# Antibody Fv against an archaeal PIN-domain protein

The target is a putative nucleic acid-binding protein from Archaea that contains a PIN domain. The site addressed here is mostly helical, and its chemistry is mixed. Lysines line the helices, glutamates sit among them and in a neighbouring loop, and tryptophan, leucine, isoleucine and valine side chains lie in between. A binder therefore has to answer charges of both signs and cover greasy patches, often within a few residues of each other.

The structures, contacts and outcomes described here are all computed; they are likely, but nothing has been verified by experiment.

Target: MIVIDASAIAKYVLKEEHWEQVRDYLTAEPRSLDLALAEVSNAIWKHQVIYRKISSSEAKVLFKVLQKLGADVLILESFVGYLSGATEIAVKLGLDVVFIE

Starting design, an antibody Fv: VH: EVQLVESGGGLVQPGKSLKLSCEASGFTSNNYDLHWVRQAPGRGLESVAYISGSGSEKKYADAVKGRFTVSRDNAKNLLFLQMNILKSEDTAMYYCARGAPFVGYWGQGTMVTVSS VL: DIQMTQSPSSLPASLGDRVTINCQASQDIGDDLNWYQQKPGKAPKLLIYYADELQDGVPSRFSGSGSGRDSSFTISSLESEDIGSYYCQQDFKTPFTFGPGTKLEIK

Predicted complex (target, then binder):
Amino acid sequence: MIVIDASAIAKYVLKEEHWEQVRDYLTAEPRSLDLALAEVSNAIWKHQVIYRKISSSEAKVLFKVLQKLGADVLILESFVGYLSGATEIAVKLGLDVVFIE
Amino acid sequence: EVQLVESGGGLVQPGKSLKLSCEASGFTSNNYDLHWVRQAPGRGLESVAYISGSGSEKKYADAVKGRFTVSRDNAKNLLFLQMNILKSEDTAMYYCARGAPFVGYWGQGTMVTVSS
Amino acid sequence: DIQMTQSPSSLPASLGDRVTINCQASQDIGDDLNWYQQKPGKAPKLLIYYADELQDGVPSRFSGSGSGRDSSFTISSLESEDIGSYYCQQDFKTPFTFGPGTKLEIK
């Protein structure tokens, strides 16, 4: 089981240096949070609007690629559902809820 | 809009050198990946060289390794292909192409003819 | 480098025909496959990206399918302006490589 985060997904989608390492993980049914799609969408938007590294046409292509990854490649877990479950377990066991990127 | 314009092609004798240029305009960033792709007359497309946006990664087709060098000047939005030890099989139209995603943008090409 | 092959190399067809071009990669490339049209004397034009996504401005009669090592490109009803050469190209691994091309001709 492979877990992949938003920064790794963005590296692949945006073809950032060393993106090929991430590509290899995509063939192994990687898991991620659905929140990661929003985070990668924001990264694409920043590259278009803030950093001006890509055109609007290129950004549209990358949003489509991200949509397809989310639908067909990534096994997405609900961020909201994870928070609820993690909080309930932490309360029962007296543990703090901690998020690590 | 992004435009790519190649220059520097021409007729050259085998064993000689030629340097191609590609100027990108109509967009701001110098951080996009760039490619050289060639097409021999009547033949298909062949990737020749790749350079990353920063210039830190470079890749070459086996047929040109050791003879061709890709480089870029990001301050001037220029891409270069230094072609040494030219052979007749290097005769082709040479295109500059921008990737991320690969190849929404192509230049019109510059013709290189290697002939005695 | 990843080798790409295409079949057929030449494809004569009549207007209105359904046309299919096949592409094979020397290794699994997932959905990292693009299709280009090149008209005589022109630079290539992107038609399909990510195996089956249609580029903006490309007519809906063009489509792509497939994954892994095998992909195909289809024109549902051939029109006269579709004359040209068609190339598959992988963007799974640099250097990105092209198939040898399929020349589409109208009878």
């Amino acid at each position: 089981m492979i877990v992949i985060d938003a920064s790794a997904i963005a590296k692949y989608v945006l073809k950032e240096e060393h993106w090929e390492q991430v590509r290899d993980y995509l063939t192994a049914e990687p898991r991620s949070l659905d929140l990661a799609l929003a985070e990668v969408s924001n990264a694409i938007w920043k590259h278009q609007v803030i950093y001006r590294k890509i055109s609007s046409s290129e950004a549209k292509v990358l949003f489509k690629v991200l949509q397809k990854l989310g639908a067909d490649v990534l096994i997405l877990e609900s961020f909201v559902g994870y928070l609820s479950g993690a909080t309930e377990i932490a309360v029962k066991l007296g543990l703090d809820v901690v998020f690590i990127e | 809009e992004v435009q790519l314009v190649e220059s520097g092609g021409g007729l050259v004798q085998p064993g000689k050198s030629l340097k191609l240029s590609c100027e990108a305009s109509g967009f701001t960033s110098n951080n996009y990946d760039l490619h050289w792709v060639r097409q021999a007359p009547g033949r298909g497309l062949e990737s020749v060289a790749y350079i990353s946006g920063s210039g830190s990664e470079k890749k070459y087709a086996d047929a040109v390794k050791g003879r061709f060098t890709v480089s870029r000047d990001n301050a001037k939005n220029l891409l270069f292909l230094q072609m040494n030890i030219l052979k007749s099989e290097d005769t082709a139209m040479y295109y500059c192409a921008r990737g991320a995603p690969f190849v929404g943008y192509w230049g019109q090409g510059t013709m290189v003819t290697v002939s005695s | 480098d990843i080798q790409m092959t295409q079949s057929p190399s030449s494809l004569p067809a009549s207007l209105g025909d359904r046309v299919t071009i096949n592409c094979q990669a020397s290794q699994d490339i997932g959905d990292d496959l693009n299709w280009y049209q090149q008209k005589p004397g022109k630079a290539p034009k992107l038609l399909i990206y990510y195996a089956d996504e249609l580029q903006d401005g490309v007519p809906s009669r063009f489509s792509g399918s497939g994954s892994g090592r095998d992909s195909s490109f289809t024109i549902s009803s051939l029109e006269s302006e579709d004359i040209g050469s068609y190339y598959c190209q992988q963007d799974f691994k640099t250097p990105f490589t092209f198939g040898p091309g399929t020349k589409l001709e109208i009878k």

Residues are numbered sequentially along each chain as shown, not by an antibody scheme.

In the starting model, heavy-chain serines S52, S54 and S56 in CDR-H2 hydrogen-bonded to the target's E17, and heavy-chain R98 in CDR-H3 formed a salt bridge with its E58. Light-chain D52, E53 and D56 in CDR-L2 paired with target lysines K68 and K60. Light-chain F92, T94 and F96 in CDR-L3 covered the target's W19, E20 and R23. Each step below changed the running best, which at first was this starting design.

## Step 1: heavy-chain A100W

This step put a large aromatic tryptophan in place of a small alanine in CDR-H3. The mutation scored level with the running best, which stayed as it was. A100 had only grazed the target's E58, whereas W100 packed against K15 and L62. Light-chain E53 also gained a salt bridge with the target's K64. In exchange, heavy-chain Y105 lost its hydrogen bond to the target's S55 and its packing on E58, and light-chain Y49 no longer packed on K64. The new contacts were probably offset by those losses.

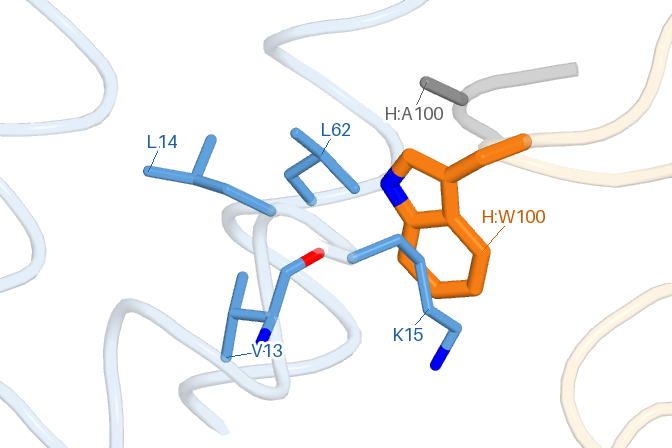
Close-up of heavy-chain A100W with the old side chain in gray, the new one in orange and target residues V13, L14, K15 and L62 in blue. Each close-up shows one of several predicted models, with close polar atoms joined by dashes; the text goes by what most predictions agree on, which may be fewer bonds.

## Step 2: heavy-chain A100N with light-chain E53D

Here a polar asparagine entered CDR-H3 at position 100, while the acid at light-chain position 53 in CDR-L2 became one carbon shorter. The pair scored below the running best and was not kept. Neither new side chain could be placed with confidence. Before the change, light-chain E53 had packed on the target's K68 and formed a salt bridge with it. Aspartate keeps the negative charge but is shorter, which may have weakened that pairing. The two mutations were not tested apart, so the predicted loss cannot be assigned to either.

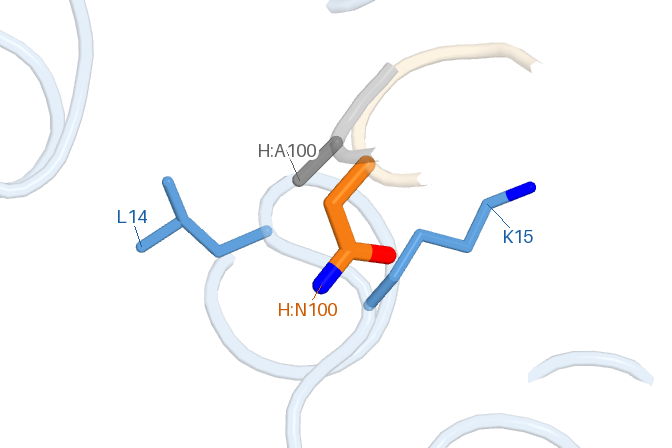
Close-up of heavy-chain A100N, with target residues L14 and K15.

## Step 3: heavy-chain P101H

The next mutation replaced a CDR-H3 proline with histidine. It scored above the running best and became the new one. P101 had packed only on the target's L62. H101 packed on Y12, V13, K15, L62 and V65, and its side chain hydrogen-bonded to the backbone of V13. A plausible reason is that histidine's ring is both aromatic and polar, so it could cover greasy neighbours and still form a hydrogen bond.

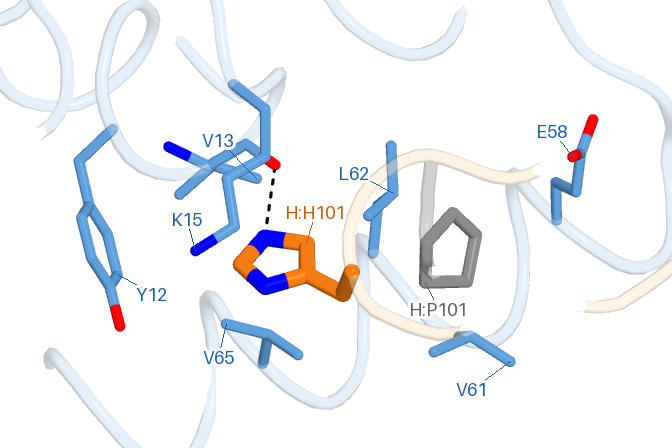
Close-up of heavy-chain P101H, with target residues Y12, V13, K15, E58, V61, L62 and V65.

## Step 4: heavy-chain D33P with heavy-chain A100P

Two prolines came in together, one in CDR-H1 and one in CDR-H3. The double mutant is predicted to improve binding, and both changes were carried forward. D33 had merely brushed the target's K15, while P33 packed on it. Position 100 made only slight contacts before and after, ending near K15 and L62. Elsewhere in CDR-H1, F27 gained packing on the target's I54, and T28 gained packing on R52 and a hydrogen bond to the backbone of Y51. Heavy-chain Y32 lost its packing on K53, and H101 lost L62. The contacts explain the gain only in part, and they do not show which proline mattered.

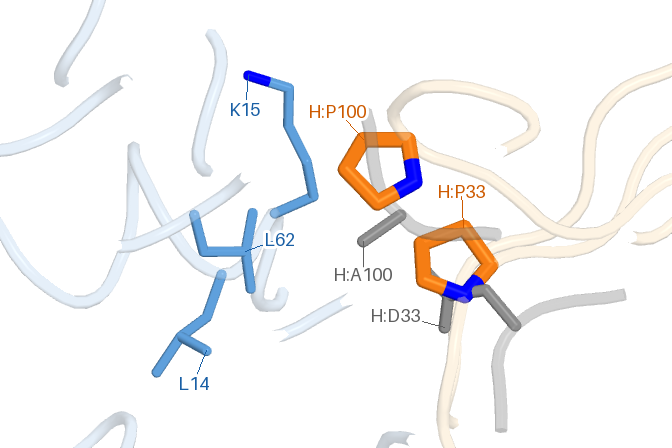
Close-up of heavy-chain A100P and D33P, with target residues L14, K15 and L62.

## Step 5: light-chain T94H

This step exchanged a small threonine in CDR-L3 for the bulkier histidine. The result was a large predicted loss, and the running best was unchanged. T94 had held the target's E20 through its backbone, through its side chain and by packing. H94 only skimmed W19 and E20, with neither hydrogen bond left. The damage spread to the heavy chain, where Y50 lost a hydrogen bond to W19 and K59 lost a salt bridge with E20. New contacts from heavy-chain S52 and E57 to E17, and from light-chain Y50 to K68, did not make up for this. The larger ring probably could not fit where threonine had.

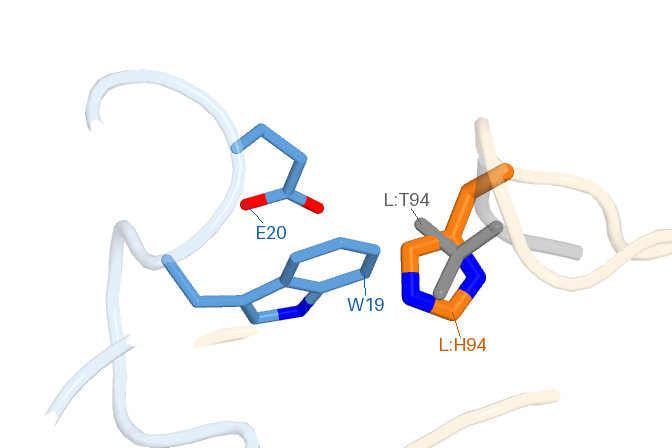
Close-up of light-chain T94H, with target residues W19 and E20.

## Step 6: heavy-chain E57V with heavy-chain R98L

Two charged residues, one in CDR-H2 and one in CDR-H3, were replaced by greasy ones. The pair scored far below the running best and was dropped. E57 lay close to the target's E17, an unfavourable like charge, but it also hydrogen-bonded to the side chain and backbone of H18. R98 formed a salt bridge with E58 and a hydrogen bond to the backbone of K53. Neither V57 nor L98 settled into a confident position. Valine and leucine side chains can form neither hydrogen bonds nor salt bridges, which likely accounts for much of the loss, though how it divides between the two positions is unknown.

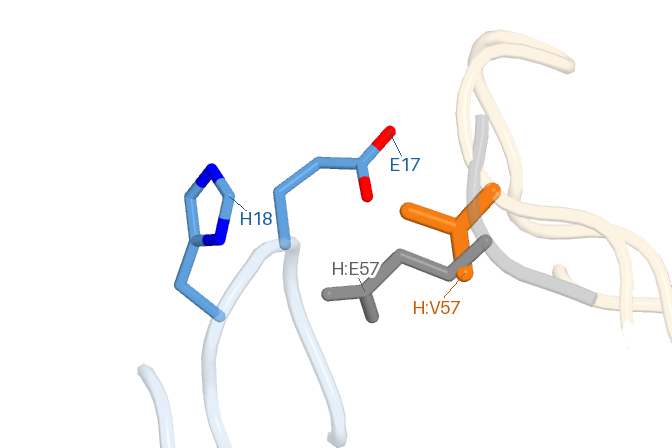
Close-up of heavy-chain E57V, with target residues E17 and H18.

## Step 7: light-chain E53H

At position 53 in CDR-L2, the acid gave way to histidine. The mutation is predicted to impair binding, so the running best kept its glutamate. E53 had packed on the target's K68 and paired with its charge, whereas H53 packed on K64 instead. Light-chain D31 picked up a salt bridge with K68, but heavy-chain F27 lost its packing on I54 and light-chain Y49 lost V65. Losing a negative charge amid lysines is the likeliest reason.

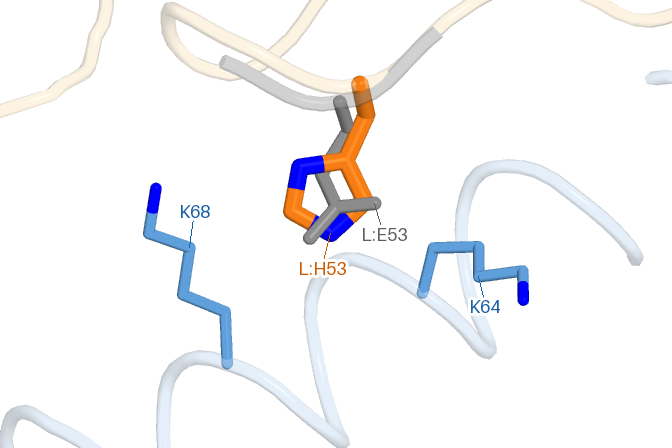
Close-up of light-chain E53H, with target residues K64 and K68.

## Step 8: heavy-chain G55K

A glycine in CDR-H2 became lysine, adding a long, positively charged side chain. This scored below the running best and was not adopted. Both G55 and K55 made only slight contact with the target's E17, so the new charge found no firm partner. Meanwhile, heavy-chain T28 lost its packing on R52 and its hydrogen bond to the backbone of Y51, and heavy-chain Y50 lost its hydrogen bond to W19. These losses fit the result, but why a change at position 55 caused them is not clear.

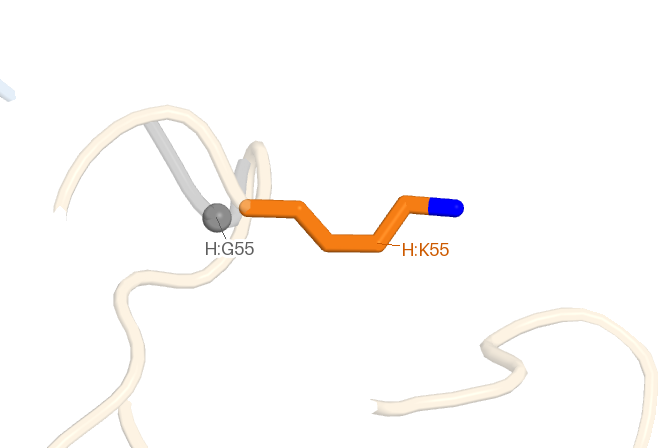
Close-up of heavy-chain G55K, with no target residue close enough to be drawn.

## Step 9: heavy-chain K59R

One basic residue in CDR-H2 was swapped for another. There was no predicted change, and the lysine stayed in the running best. Both K59 and R59 formed a salt bridge with the target's E20. Preserving the positive charge probably preserved the main interaction, even though heavy-chain F27 lost packing on K53 and Y32 lost packing on I54.

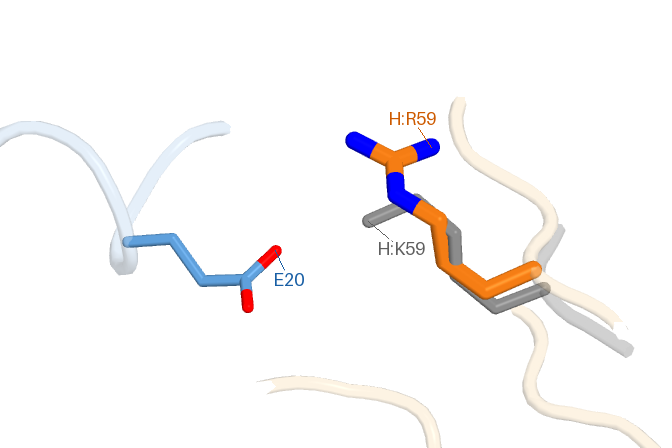
Close-up of heavy-chain K59R, with target residue E20.

## Step 10: heavy-chain S52D with heavy-chain G53F

In CDR-H2, a serine became an acid and the neighbouring glycine became a large aromatic residue. Together they gave a predicted loss and were discarded. S52 had hydrogen-bonded to the target's E17 through its side chain, and G53 through its backbone. D52 kept no steady contact, while F53 packed on E16 and E17. The hydrogen bonds from S54 and S56 to E17 disappeared too. Placing another negative charge near E17 may have driven this, but the phenylalanine arrived at the same time and could share the blame.

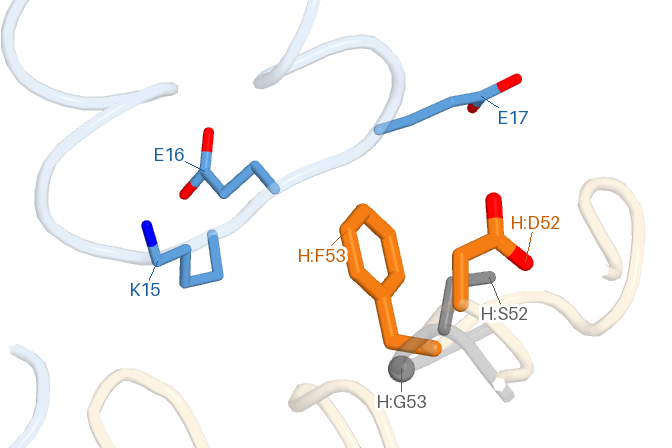
Close-up of heavy-chain G53F and S52D, with target residues K15, E16 and E17.

## Step 11: heavy-chain Y105R

A tyrosine late in CDR-H3 was replaced by arginine. The two versions scored about the same, and the running best was left alone. Y105 had hydrogen-bonded to the target's S55 and packed on E58, while R105 held no steady contact at all. The contacts alone would suggest a loss, so they do not explain this result.

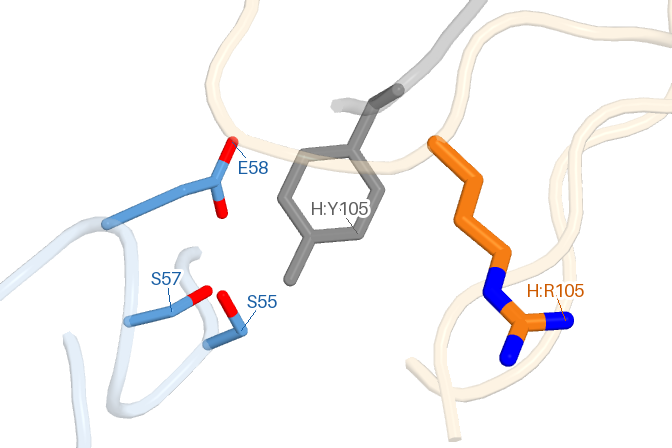
Close-up of heavy-chain Y105R, with target residues S55, S57 and E58.

## Step 12: heavy-chain P100Q

Position 100 in CDR-H3 changed again, this time from proline to the longer, polar glutamine. The mutation scored below the running best, which kept P100. The proline had barely met the target's K15 and L62, and Q100 actually packed on K15. However, heavy-chain F27 lost packing on K53 and I54, and Y32 lost I54. The loss of greasy contact around I54 probably outweighed the local gain.

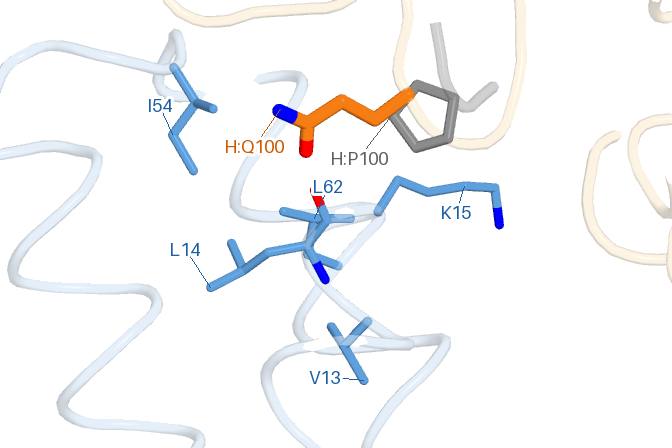
Close-up of heavy-chain P100Q, with target residues V13, L14, K15, I54 and L62.

## Step 13: heavy-chain S54K

This mutation turned a small neutral serine in CDR-H2 into a lysine. It scored far above the running best and replaced it. S54 had met the target's E17 with a backbone hydrogen bond, a side-chain hydrogen bond and packing. K54 kept the backbone bond and the packing but lost the side-chain bond. Light-chain F92 also gained packing on T27. The model showed no distinct salt bridge, yet a positive charge beside E17 is the likeliest source of the gain.

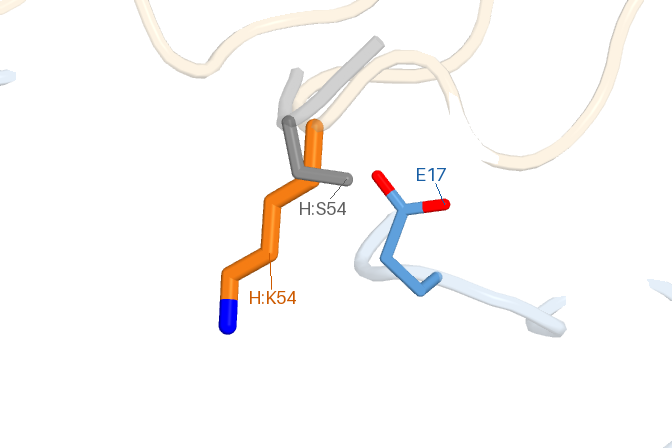
Close-up of heavy-chain S54K, with target residue E17.

## Step 14: heavy-chain Y32I

An aromatic residue in CDR-H1 became a smaller aliphatic one. The score barely moved, and Y32 was retained. Y32 had packed on the target's I54 and E58, while I32 kept only I54. Heavy-chain P100 gained packing on L62, and light-chain Y49 lost V65. Isoleucine is greasy enough to cover I54, which may be why the smaller side chain cost nothing in the prediction.

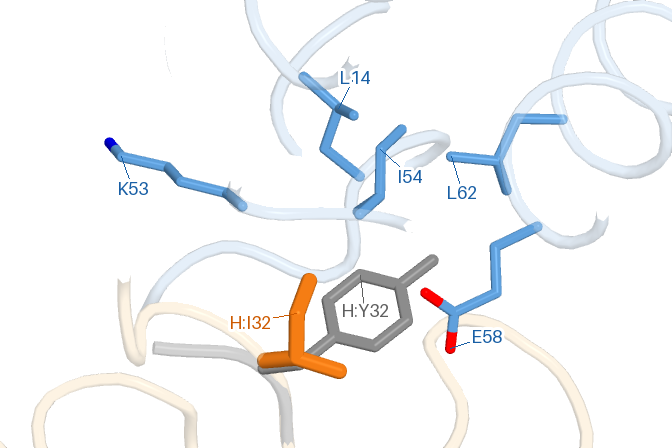
Close-up of heavy-chain Y32I, with target residues L14, K53, I54, E58 and L62.

## Step 15: light-chain K93S

In CDR-L3, a long basic lysine was cut back to serine. The outcome was level with the running best, so nothing was carried forward. K93 had made only fleeting contact with the target's E20 and R23, whereas S93 hydrogen-bonded to E20. Heavy-chain V103 lost its packing on V61. The new hydrogen bond may simply have balanced the lost charge and packing.

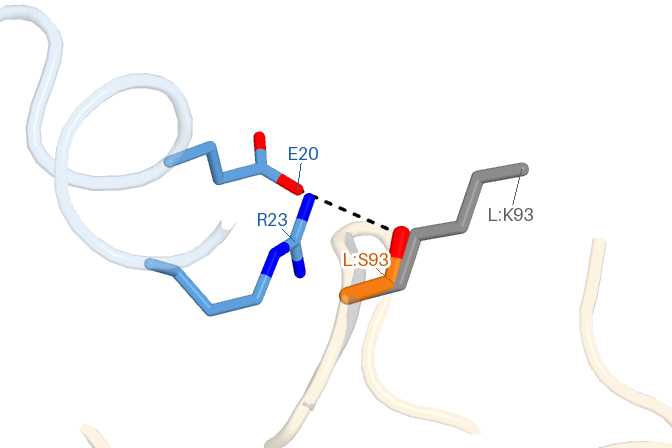
Close-up of light-chain K93S, with target residues E20 and R23.

## Step 16: heavy-chain N30S with light-chain Q55F

A small polar swap in CDR-H1 was paired with a new aromatic residue in CDR-L2. The combination is predicted to impair binding and was left out. Heavy-chain position 30 had no steady contact either way. Light-chain Q55 had only touched the target's V61, while F55 packed on it and on S57. Light-chain D56 also gained contacts with S57, and F96 with K15. Against that, heavy-chain T28 lost its hydrogen bond to the backbone of Y51, Y32 lost E58 and P33 lost K15. The contacts point both ways and do not settle the cause.

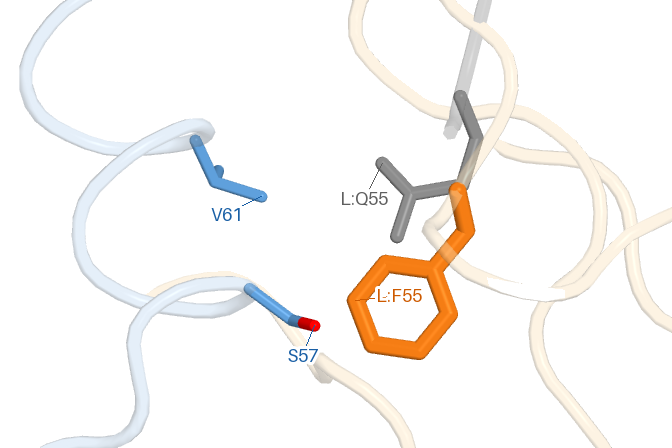
Close-up of light-chain Q55F, with target residues S57 and V61.

## Step 17: light-chain D52N

This mutation removed a negative charge from CDR-L2 with almost no change in size. It scored about the same as the running best, which kept the aspartate. D52 had formed a salt bridge with the target's K68, and N52 barely reached it. Light-chain E53 also pairs with K68 in the running best, which may have made the second acid dispensable.

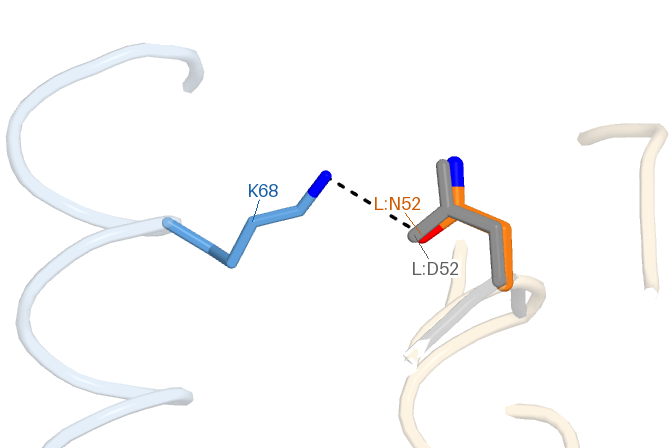
Close-up of light-chain D52N, with target residue K68.

## Step 18: heavy-chain Y32L with heavy-chain V103F

Leucine replaced the CDR-H1 tyrosine while phenylalanine replaced a CDR-H3 valine. No predicted gain or loss followed, and the running best stood. L32 kept the packing on the target's I54 but lost E58. V103 had packed on S57 and V61, and F103 held no steady contact. Heavy-chain P100 gained E58 and L62, and H101 exchanged V61 for Y12. Light-chain D32 lost its hydrogen bond to Y12, and Y49 lost V65. Gains and losses seem to have roughly cancelled.

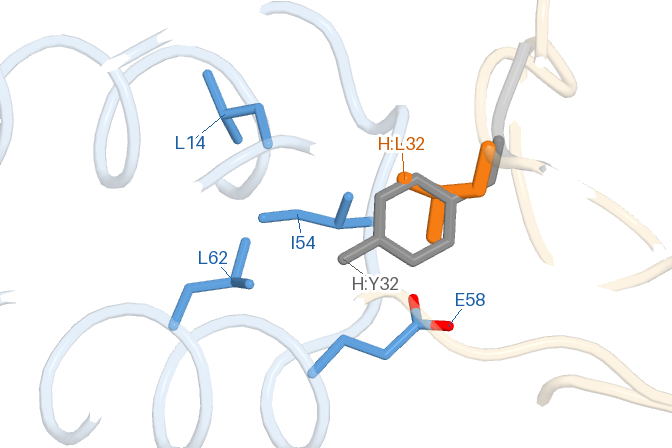
Close-up of heavy-chain Y32L, with target residues L14, I54, E58 and L62.

## The overall best design

The best design carried four heavy-chain mutations: D33P, S54K, A100P and P101H. It scored far above the start, and its modelled interface is moderately confident.

Final design: VH: EVQLVESGGGLVQPGKSLKLSCEASGFTSNNYPLHWVRQAPGRGLESVAYISGKGSEKKYADAVKGRFTVSRDNAKNLLFLQMNILKSEDTAMYYCARGPHFVGYWGQGTMVTVSS VL: DIQMTQSPSSLPASLGDRVTINCQASQDIGDDLNWYQQKPGKAPKLLIYYADELQDGVPSRFSGSGSGRDSSFTISSLESEDIGSYYCQQDFKTPFTFGPGTKLEIK

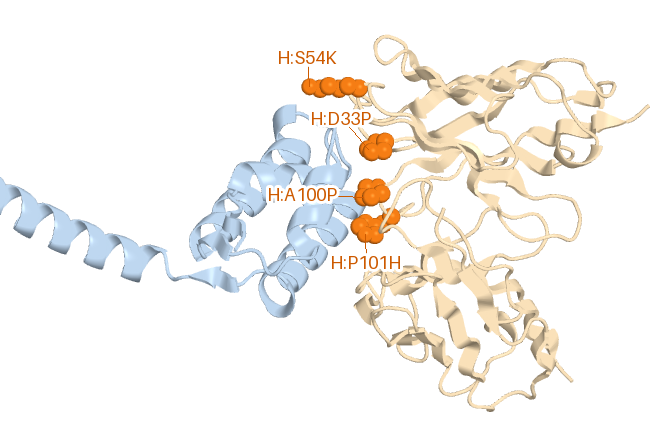
The whole final complex, with the target in pale blue, the binder in pale orange and the side chains that differ from the start as orange spheres.

## What this target wants from a binder

Around the target's E17, the predictions favor a positive charge at heavy-chain position 54. Placement matters, since lysine at the adjacent position 55 scored below glycine. Adding an acid at heavy-chain position 52 looks unwise, although S52D was tested only alongside G53F.

The target's E20 favors a small side chain that can hydrogen-bond, as light-chain T94 does; histidine there brought a large predicted loss. At heavy-chain position 59, either lysine or arginine served. Heavy-chain E57 and R98, which meet H18 and E58, are best kept polar and charged, though they were only tested together.

Facing the target's lysines, light-chain position 53 favors glutamate. Histidine scored below it, and aspartate did so only in a pair. Light-chain position 52 tolerated the loss of its charge.

In CDR-H3, histidine was favored over proline at position 101. Position 100 seems to suit nonpolar residues: glutamine scored below proline, asparagine was part of a losing pair, and tryptophan matched alanine. Proline at positions 33 and 100 helped as a pair, with no evidence for either alone. Heavy-chain position 32 needs only a greasy side chain over I54, since isoleucine alone, and leucine in a pair, matched tyrosine.

Finally, more contact did not guarantee a better score. Phenylalanine at light-chain position 55 and glutamine at heavy-chain position 100 both packed more closely on the target, yet the designs carrying them scored lower. The predictions favor well-placed charge and preserved neighbouring contacts over added bulk.